Student: I'd like to learn what makes an antibody better against this target, a site-specific DNA-methyltransferase (adenine-specific) from Bradyrhizobium, possibly just one domain of it. Here are the sequences we start from.
Target: MTNTDLIEQSFAIAWSVLERTGELGEPNWSANFLLDEIIERFRCGERRRLVLSNYAIDAYRRQPIKLVS
Starting antibody, HC then LC variable domain: VH: QVQLQESGPGLVKPSETLSLTCTVSGYPIKRGDLWGWIRQPPGKGLEWIGSILGREITEYNPSLKTRVTISVDTSKNQFSLKLSSVTAADTAVYYCARIRRVFSFKLSRLIAVLEIWGQGTMVTVSS VL: QSALTQPPSASGSPGQSVTISCTGTSSDVGLINALSWYQQHPGKAPKLMIYEVSKRHSGVPDRFSGSKSGNTASLTVSGLQAEDEADYYCSSSLNLLTWVFGGGTKLTVL

Backbone model:
Amino acid sequence: MTNTDLIEQSFAIAWSVLERTGELGEPNWSANFLLDEIIERFRCGERRRLVLSNYAIDAYRRQPIKLVS
Amino acid sequence: QVQLQESGPGLVKPSETLSLTCTVSGYPIKRGDLWGWIRQPPGKGLEWIGSILGREITEYNPSLKTRVTISVDTSKNQFSLKLSSVTAADTAVYYCARIRRVFSFKLSRLIAVLEIWGQGTMVTVSS
Amino acid sequence: QSALTQPPSASGSPGQSVTISCTGTSSDVGLINALSWYQQHPGKAPKLMIYEVSKRHSGVPDRFSGSKSGNTASLTVSGLQAEDEADYYCSSSLNLLTWVFGGGTKLTVL
Repeated sequence: MTNTDLIEQSFAIAWSVLERTGELGEPNWSANFLLDEIIERFRCGERRRLVLSNYAIDAYRRQPIKLVS
Repeated sequence: QVQLQESGPGLVKPSETLSLTCTVSGYPIKRGDLWGWIRQPPGKGLEWIGSILGREITEYNPSLKTRVTISVDTSKNQFSLKLSSVTAADTAVYYCARIRRVFSFKLSRLIAVLEIWGQGTMVTVSS
Repeated sequence: QSALTQPPSASGSPGQSVTISCTGTSSDVGLINALSWYQQHPGKAPKLMIYEVSKRHSGVPDRFSGSKSGNTASLTVSGLQAEDEADYYCSSSLNLLTWVFGGGTKLTVL
């Protein structure tokens, strides 16, 4: 599994969780936010898929206003 | 508006390293950005060389992987290509490109497009 | 070899329509579902025309359209004009960082 595969799989988990809970705002902003958070944690040395996805979910939930339009 | 310009030697000797730089204008390179290199031998089709996400995550064409390195220098607002041990088969026009992440509602994921291309630079490998 | 196959040439008369195909050589449906089309005039860089099968990039005339059926994507150019004479490449990203191009199709306007 490549580093790109790990990042994309971590994104898919985070997206699925937030979609099921109805928490997603504007899709393009939300997708880019989640991916950027995963990349940042990856750069800090994290390689566990579920830890990366949970990091992104937690970061997303801490945003007071999701970007719309 | 974002503009890309390739620069580097137009002539490289066999067995040496081809080194190109892409200068990004009108947009500061950010940590989550995607950049790519594509080449086109004279009269031939387009061939993807490699891509970089941020500064750490790279993917390379398997046919070139052992010889290629892509890097980003945010202080100069540039990204670079090095291709080692060149032969005449590496003679081509080399393009740099900005890859845009686009959310696909249908696929429920980010996809990528080569949105902005440099004008290209010809590199000839010859003695 | 290339996972995307295009005919080497296509032609049409001014005002007519022409369709260029791009067929995946694998069973990976994701390859065709994320397919893009690029136009390249001689001596110029490629230009993004269509992405995600059928979405036109900004500034692309609506006479350029994309579609798919099964494992084949198609670019249709209607109302052909002399300036449409160019090479056309299909391309897809297997993921955000990995790319494949078709062999290209030379479109001639008769």
How does the starting design sit?

Tutor: Mostly on target helices, with HC doing most of the work. Numbering simply runs along each chain as shown. In CDR-H3, HC Arg101 forms a salt bridge with target Asp36, HC Phe103 nestles among target Trp15, Pro27, Asn28 and Ala31, HC Phe105 rests on Pro27, and HC Leu110 covers Ala31 and Leu35. In CDR-H2, HC Leu53 meets Ile39, HC Ile57 meets Ile7 and Phe42, HC Glu56 pairs with Arg43, and HC Glu59 hydrogen-bonds to Thr2 and Thr4. HC Arg31 in CDR-H1 pairs with Glu40. From CDR-L3, LC Asn95 and LC Leu97 touch Thr4, while LC Leu96 reaches Leu35 and Glu8. Bear in mind that a model computed both these structures and every outcome we discuss; nothing was measured.

Student: Take HC F105Y + LC L96I first. One swaps an aromatic in CDR-H3, the other reshapes an aliphatic in CDR-L3. What happens?

Tutor: The pair is predicted to be tolerated, with no real change, so the starting design remains the working design. HC Tyr105 still rests on target Pro27, as phenylalanine did. LC Ile96 keeps its backbone hydrogen bond to Glu8, though its side chain now touches Glu8 rather than Leu35. My inference is that both substitutions preserve enough of the original character, one aromatic and the other greasy.

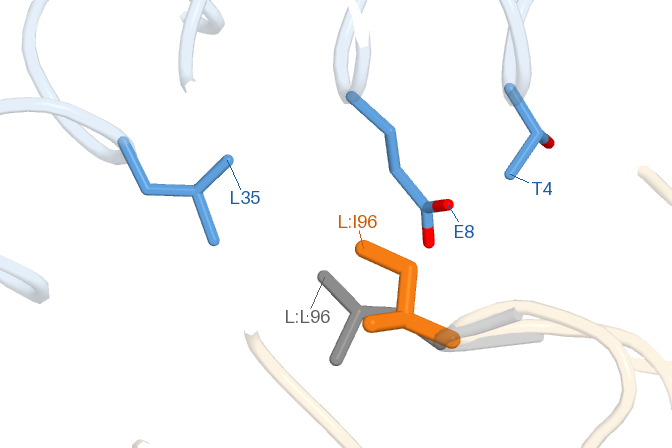
LC L96I, with the old side chain in gray, the new one in orange and target residues Thr4, Glu8 and Leu35 in blue. Only one of the repeated predictions is pictured each time, with dashes for its possible hydrogen bonds; a bond that most other predictions lack is treated as absent in the text.

Student: And HC L53V + HC F103L, which trim one side chain in CDR-H2 and another in CDR-H3?

Tutor: Together they are predicted to be damaging, by a plain margin, and are not kept. HC Val53 has little left of leucine's contact with target Ile39. HC Leu103 still touches Trp15, Pro27 and Ala31, but loses Asn28, including the backbone hydrogen bond there. Smaller side chains probably fill these greasy sites less well, though the pair can't tell us which loss matters more.

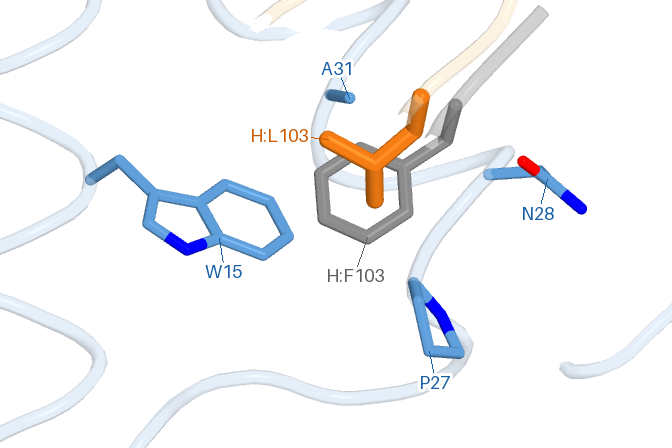
HC F103L beside target residues Trp15, Pro27, Asn28 and Ala31.

Student: What about a single substitution in CDR-H1, HC G32A? The glycine lies close to target Asp36 but makes little contact.

Tutor: This one is predicted to be advantageous, clearly so, and it joins the working design. HC Ala32 now sits against target Asp36 and Ile39, and HC Ile57 picks up a contact with Asn3. The added methyl likely supplies a small nonpolar surface that glycine lacks. Since nothing else was changed, the gain belongs to this substitution.

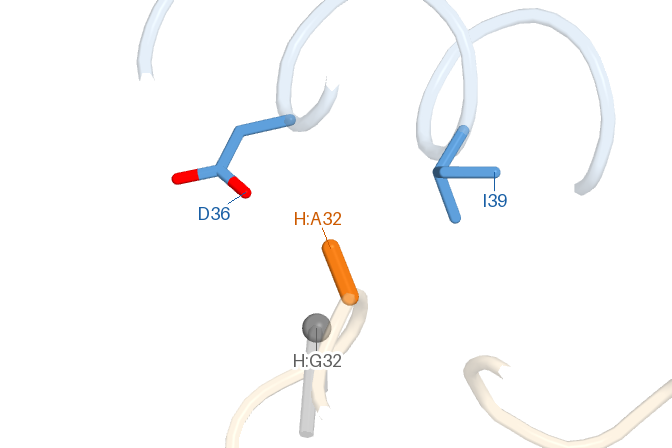
HC G32A beside target residues Asp36 and Ile39.

Student: Now HC L53N + HC L110E + LC N95S, which puts polar or charged groups at two leucines and shortens an asparagine.

Tutor: That combination is predicted to be strongly damaging, and the working design stands. Before the change, HC Leu53 touches target Ile39, HC Leu110 touches Phe11 and Ala31, and LC Asn95 touches Thr4. Afterward the model can't place the antibody with any confidence, so there are no new contacts to read. Polar groups are presumably a poor match for the greasy patches under the two leucines, but the blame can't be divided among the three.

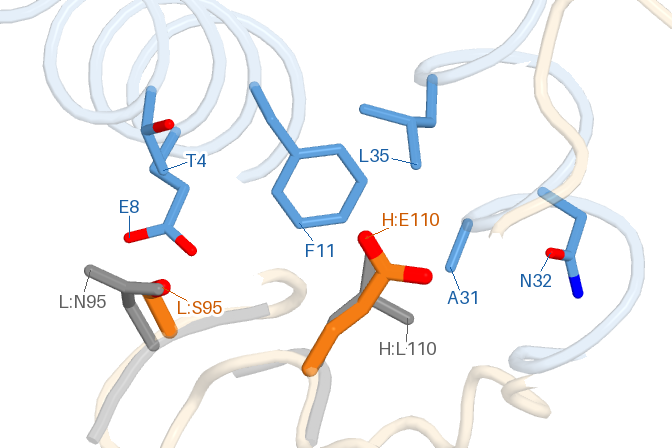
HC L110E and LC N95S laid onto the earlier design's pose, near target residues Thr4, Glu8, Phe11, Ala31, Asn32 and Leu35.

Student: LC position 95 can be looked at alone, then. What does LC N95Y do?

Tutor: It is predicted to be badly damaging, and asparagine stays. LC Tyr95 leaves target Thr4 and leans on Glu8 instead, while the neighboring LC Leu96 loses both its backbone hydrogen bond to Glu8 and its contact with that residue. The likely trouble is bulk: a large aromatic ring seems to disturb its neighbor.

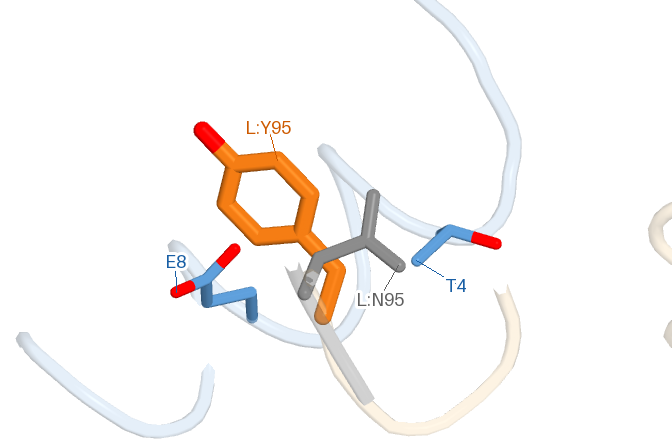
LC N95Y beside target residues Thr4 and Glu8.

Student: HC A32P + HC E56R + HC R101L touches all three heavy-chain CDRs. How does it fare?

Tutor: Poorly: the triple is predicted to be strongly damaging and is dropped. In the working design, HC Arg101 hydrogen-bonds to target Asn32, lies along Leu35 and forms the salt bridge with Asp36. HC Ala32 touches Asp36 and Ile39, and HC Glu56 now only grazes Phe42 and Arg43. No reliable placement comes back for the variant. Leucine has no charge to offer Asp36, which may contribute, but the three shares can't be separated.

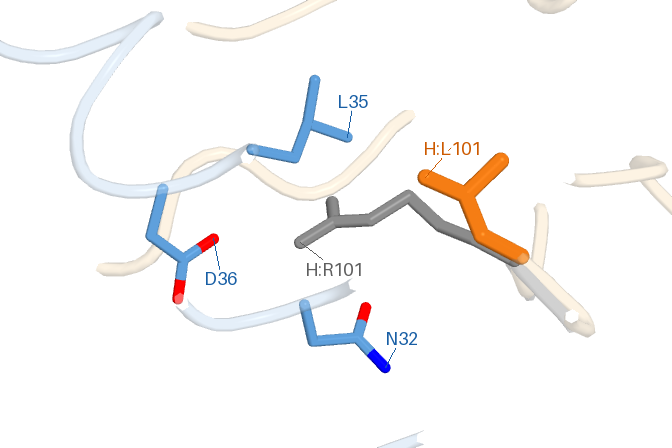
HC R101L laid onto the earlier design's pose, near target residues Asn32, Leu35 and Asp36.

Student: HC A32I + HC I57S + HC F105G enlarges one side chain and cuts back two. Does that work?

Tutor: No, it is predicted to be severely damaging, and the working design is unchanged. HC Ile32 keeps the alanine's contacts with target Asp36 and Ile39, so the contacts don't incriminate it. HC Ser57 trades its contacts with Asn3, Ile7 and Phe42 for a hydrogen bond to Thr4, and HC Gly105 no longer holds Pro27. I'd infer that one hydrogen bond doesn't repay the lost greasy surface, though the three came as a set.

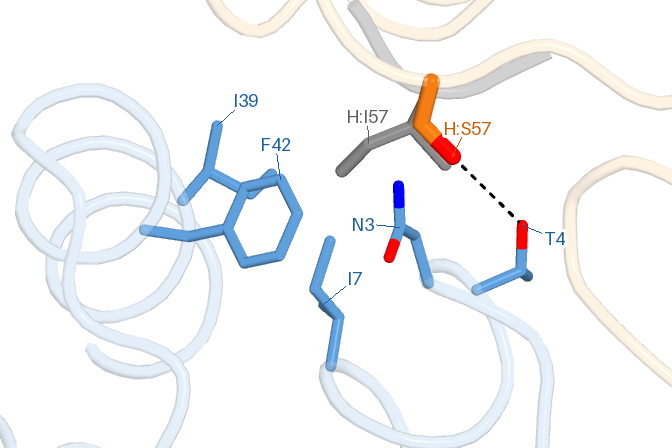
HC I57S beside target residues Asn3, Thr4, Ile7, Ile39 and Phe42.

Student: Next is HC E59T + HC F103S, with a shorter polar residue in CDR-H2 and a small one in CDR-H3.

Tutor: The model calls this pair strongly damaging as well, so neither is adopted. HC Thr59 loses the hydrogen bond to target Thr4 and most of the contact. HC Ser103 still hydrogen-bonds to Asn28 but gives up Trp15 and Ala31. HC Phe105 shifts onto Trp15, without rescuing the predicted binding. Serine is probably too small and polar for the phenylalanine's site, but the effect of each substitution isn't isolated.

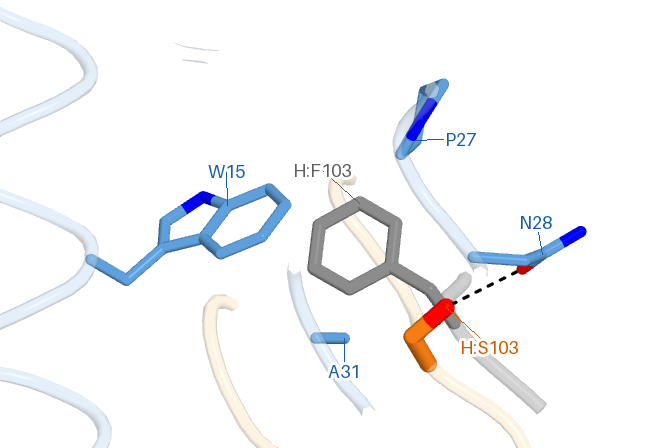
HC F103S beside target residues Trp15, Pro27, Asn28 and Ala31.

Student: Back to CDR-L3 with LC N95E alone. It is close to asparagine in size but carries a negative charge.

Tutor: It is predicted to be heavily damaging, and asparagine stays again. LC Glu95 loses the contact with target Thr4 and ends up near Asp5, which is also negative. Repulsion between like charges is the natural inference.

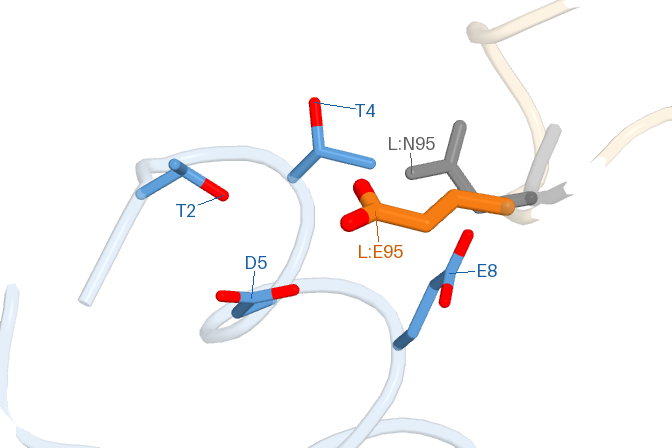
LC N95E beside target residues Thr2, Thr4, Asp5 and Glu8.

Student: HC R31K + HC L53T keeps the positive charge in CDR-H1 but puts a polar residue in CDR-H2. Is that safe?

Tutor: Not according to the model, which finds the pair strongly damaging; the working design keeps both originals. HC Arg31 forms a salt bridge with target Glu40, and HC Leu53 covers Ile39. With both replaced, no trustworthy pose emerges. Threonine is less greasy than leucine, which may weaken the fit at Ile39, but lysine's part remains unknown.

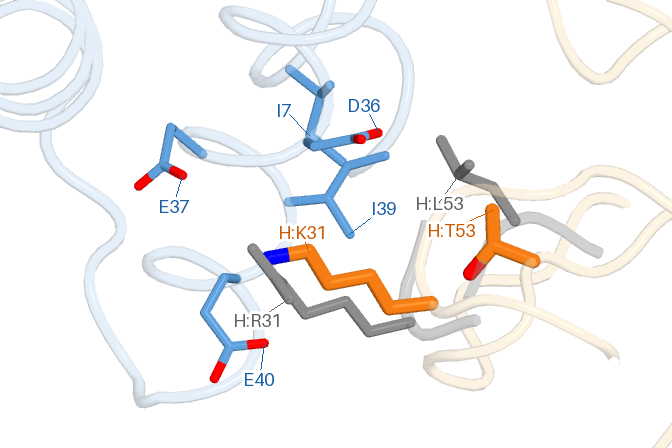
HC R31K and HC L53T near target residues Ile7, Asp36, Glu37, Ile39 and Glu40.

Student: What of HC F105P + HC L110K, both in CDR-H3?

Tutor: Again the prediction is strongly damaging, and nothing is carried forward. HC Pro105 loses target Pro27. HC Lys110 still touches Phe11 and gains a hydrogen bond to Asn32, but no longer covers Ala31. Elsewhere, HC Phe103 drops its backbone hydrogen bond to Asn28 and HC Ala32 its contact with Asp36. The loop has probably shifted, and the new hydrogen bond doesn't make up for it. Which substitution is responsible stays open.

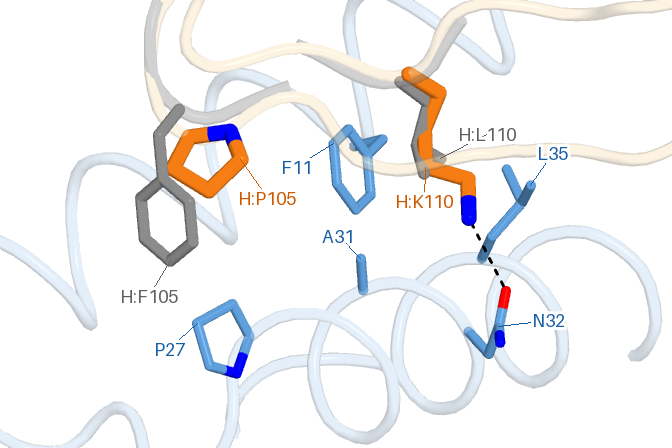
HC L110K and HC F105P beside target residues Phe11, Pro27, Ala31, Asn32 and Leu35.

Student: HC E56I + HC S108R removes a charge in CDR-H2 and adds one in CDR-H3, where the serine has no steady contact. What then?

Tutor: This pair is predicted to be advantageous, by a clear margin, and both enter the working design. HC Glu56 was only skimming target Phe42 and Arg43; HC Ile56 settles against Phe42. HC Arg108 forms a new salt bridge with Glu19. Greasy against aromatic and positive against negative are both sensible matches, though the gain can't be split between them.

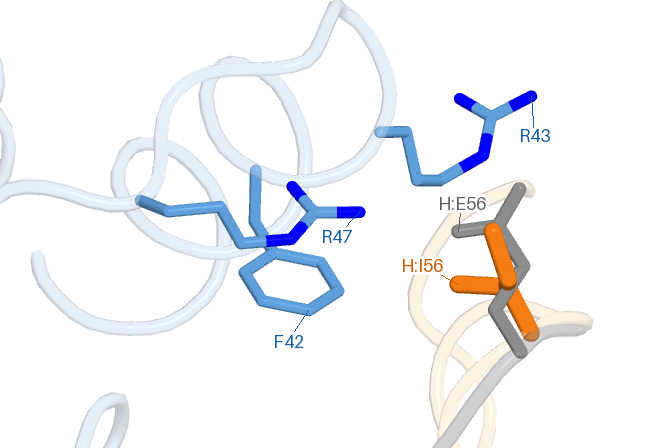
HC E56I beside target residues Phe42, Arg43 and Arg47.

Student: And LC S54T, in CDR-L2?

Tutor: It is predicted to be tolerated, leaving the result essentially where it was, and it is not adopted. Neither serine nor threonine has a steady contact with the target, which probably explains the indifference.

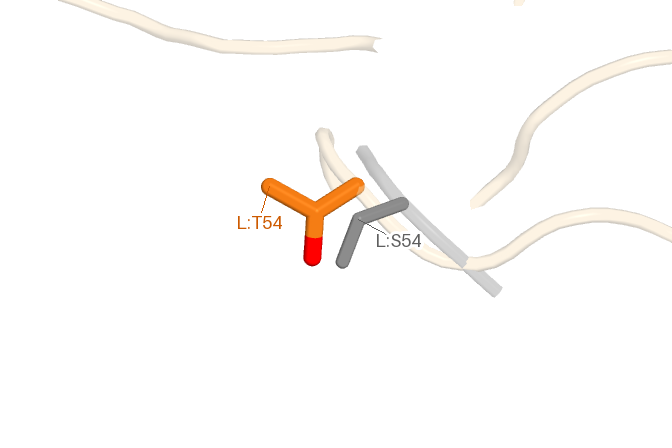
LC S54T, with no target residue close enough to be drawn.

Student: Consider HC A32S + HC G54R + HC E59D, one in CDR-H1 and two in CDR-H2.

Tutor: The trio is predicted to be strongly damaging and is set aside. HC Ser32 keeps only a faint contact with target Asp36. HC Arg54 loses the backbone hydrogen bond that glycine makes to Arg43. HC Asp59, one carbon shorter than glutamate, loses the hydrogen bond to Thr4, and HC Ile56 comes away from Phe42. A bulky positive residue facing Arg43 looks unfavorable, but that is an inference about one change among three.

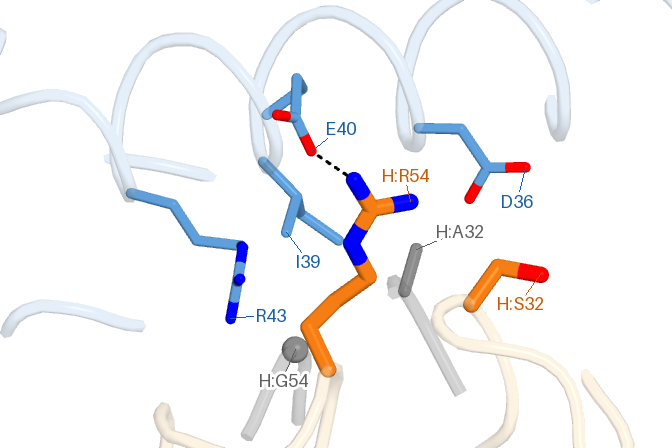
HC G54R and HC A32S beside target residues Asp36, Ile39, Glu40 and Arg43.

Student: HC L53I tests CDR-H2 position 53 alone. Does the branched shape matter?

Tutor: Hardly: it is predicted to be tolerated, about level with leucine, so the working design stays as it is. HC Ile53 maintains the contact with target Ile39, presumably because it is just as greasy and similar in size.

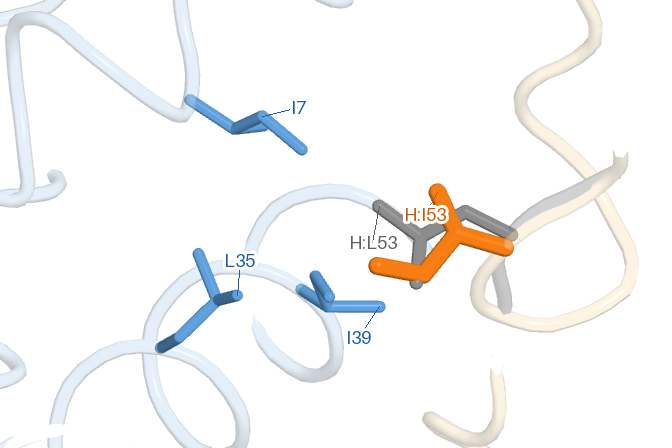
HC L53I beside target residues Ile7, Leu35 and Ile39.

Student: What if that substitution comes with two others, as HC P28S + HC L53I + HC R55G?

Tutor: The set is predicted to be advantageous, again clearly, and all three are taken up. HC Ile53 still covers target Ile39, and position 28 in CDR-H1 has no steady contact before or after. The visible difference is in CDR-H2: HC Arg55 sat near Arg43, positive facing positive, and HC Gly55 removes that clash of charge. Relief of repulsion is a fair inference. HC L53I alone changed little, but the contributions of P28S and R55G aren't separated.

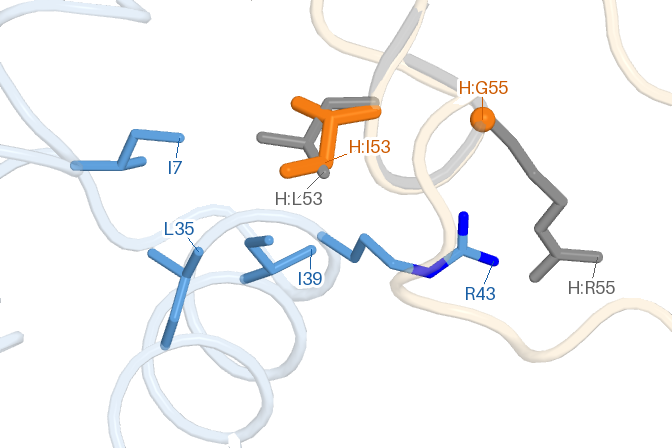
HC L53I and HC R55G beside target residues Ile7, Leu35, Ile39 and Arg43.

Student: So which design comes out best overall?

Tutor: This latest one, carrying HC P28S + G32A + L53I + R55G + E56I + S108R, with LC unchanged. It is predicted to be far better than the starting design, and its modelled interface is confident. Whether it really binds is unknown.
Final antibody, HC then LC variable domain: VH: QVQLQESGPGLVKPSETLSLTCTVSGYSIKRADLWGWIRQPPGKGLEWIGSIIGGIITEYNPSLKTRVTISVDTSKNQFSLKLSSVTAADTAVYYCARIRRVFSFKLRRLIAVLEIWGQGTMVTVSS VL: QSALTQPPSASGSPGQSVTISCTGTSSDVGLINALSWYQQHPGKAPKLMIYEVSKRHSGVPDRFSGSKSGNTASLTVSGLQAEDEADYYCSSSLNLLTWVFGGGTKLTVL

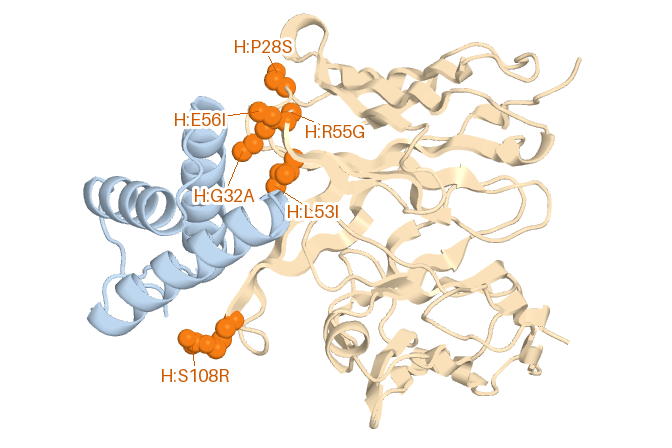
The whole final complex, with the target in pale blue, the binder in pale orange and the side chains that differ from the start as orange spheres.

Student: What does this target want from a binder, then?

Tutor: The predictions favor a greasy center ringed by matched charges. In CDR-H3, they favor phenylalanine at HC 103 for the pocket around target Trp15 and Ala31, an aromatic at HC 105 against Pro27, and leucine at HC 110. In CDR-H2, leucine or isoleucine suits HC 53 over Ile39, and isoleucine suits HC 57 and probably HC 56 near Phe42. At HC 32, alanine beats glycine; serine, proline and isoleucine appear only in failing combinations, so their own effects are uncertain.

For charge, the predictions favor keeping HC Arg101 for Asp36, HC Arg31 for Glu40 and HC Glu59 for Thr4, although their replacements were never tested alone. HC Arg108 facing Glu19 looks helpful, with the credit shared with HC Ile56. Near Arg43, glycine at HC 54 and 55 seems preferable to arginine, again from combined changes.

The firmest warning concerns LC 95: asparagine is favored, since tyrosine and glutamate each fail alone. Next to it, LC 96 accepts leucine or isoleucine. Above all, the predictions advise against polar or shrunken side chains over the greasy patches, and against placing like charges together.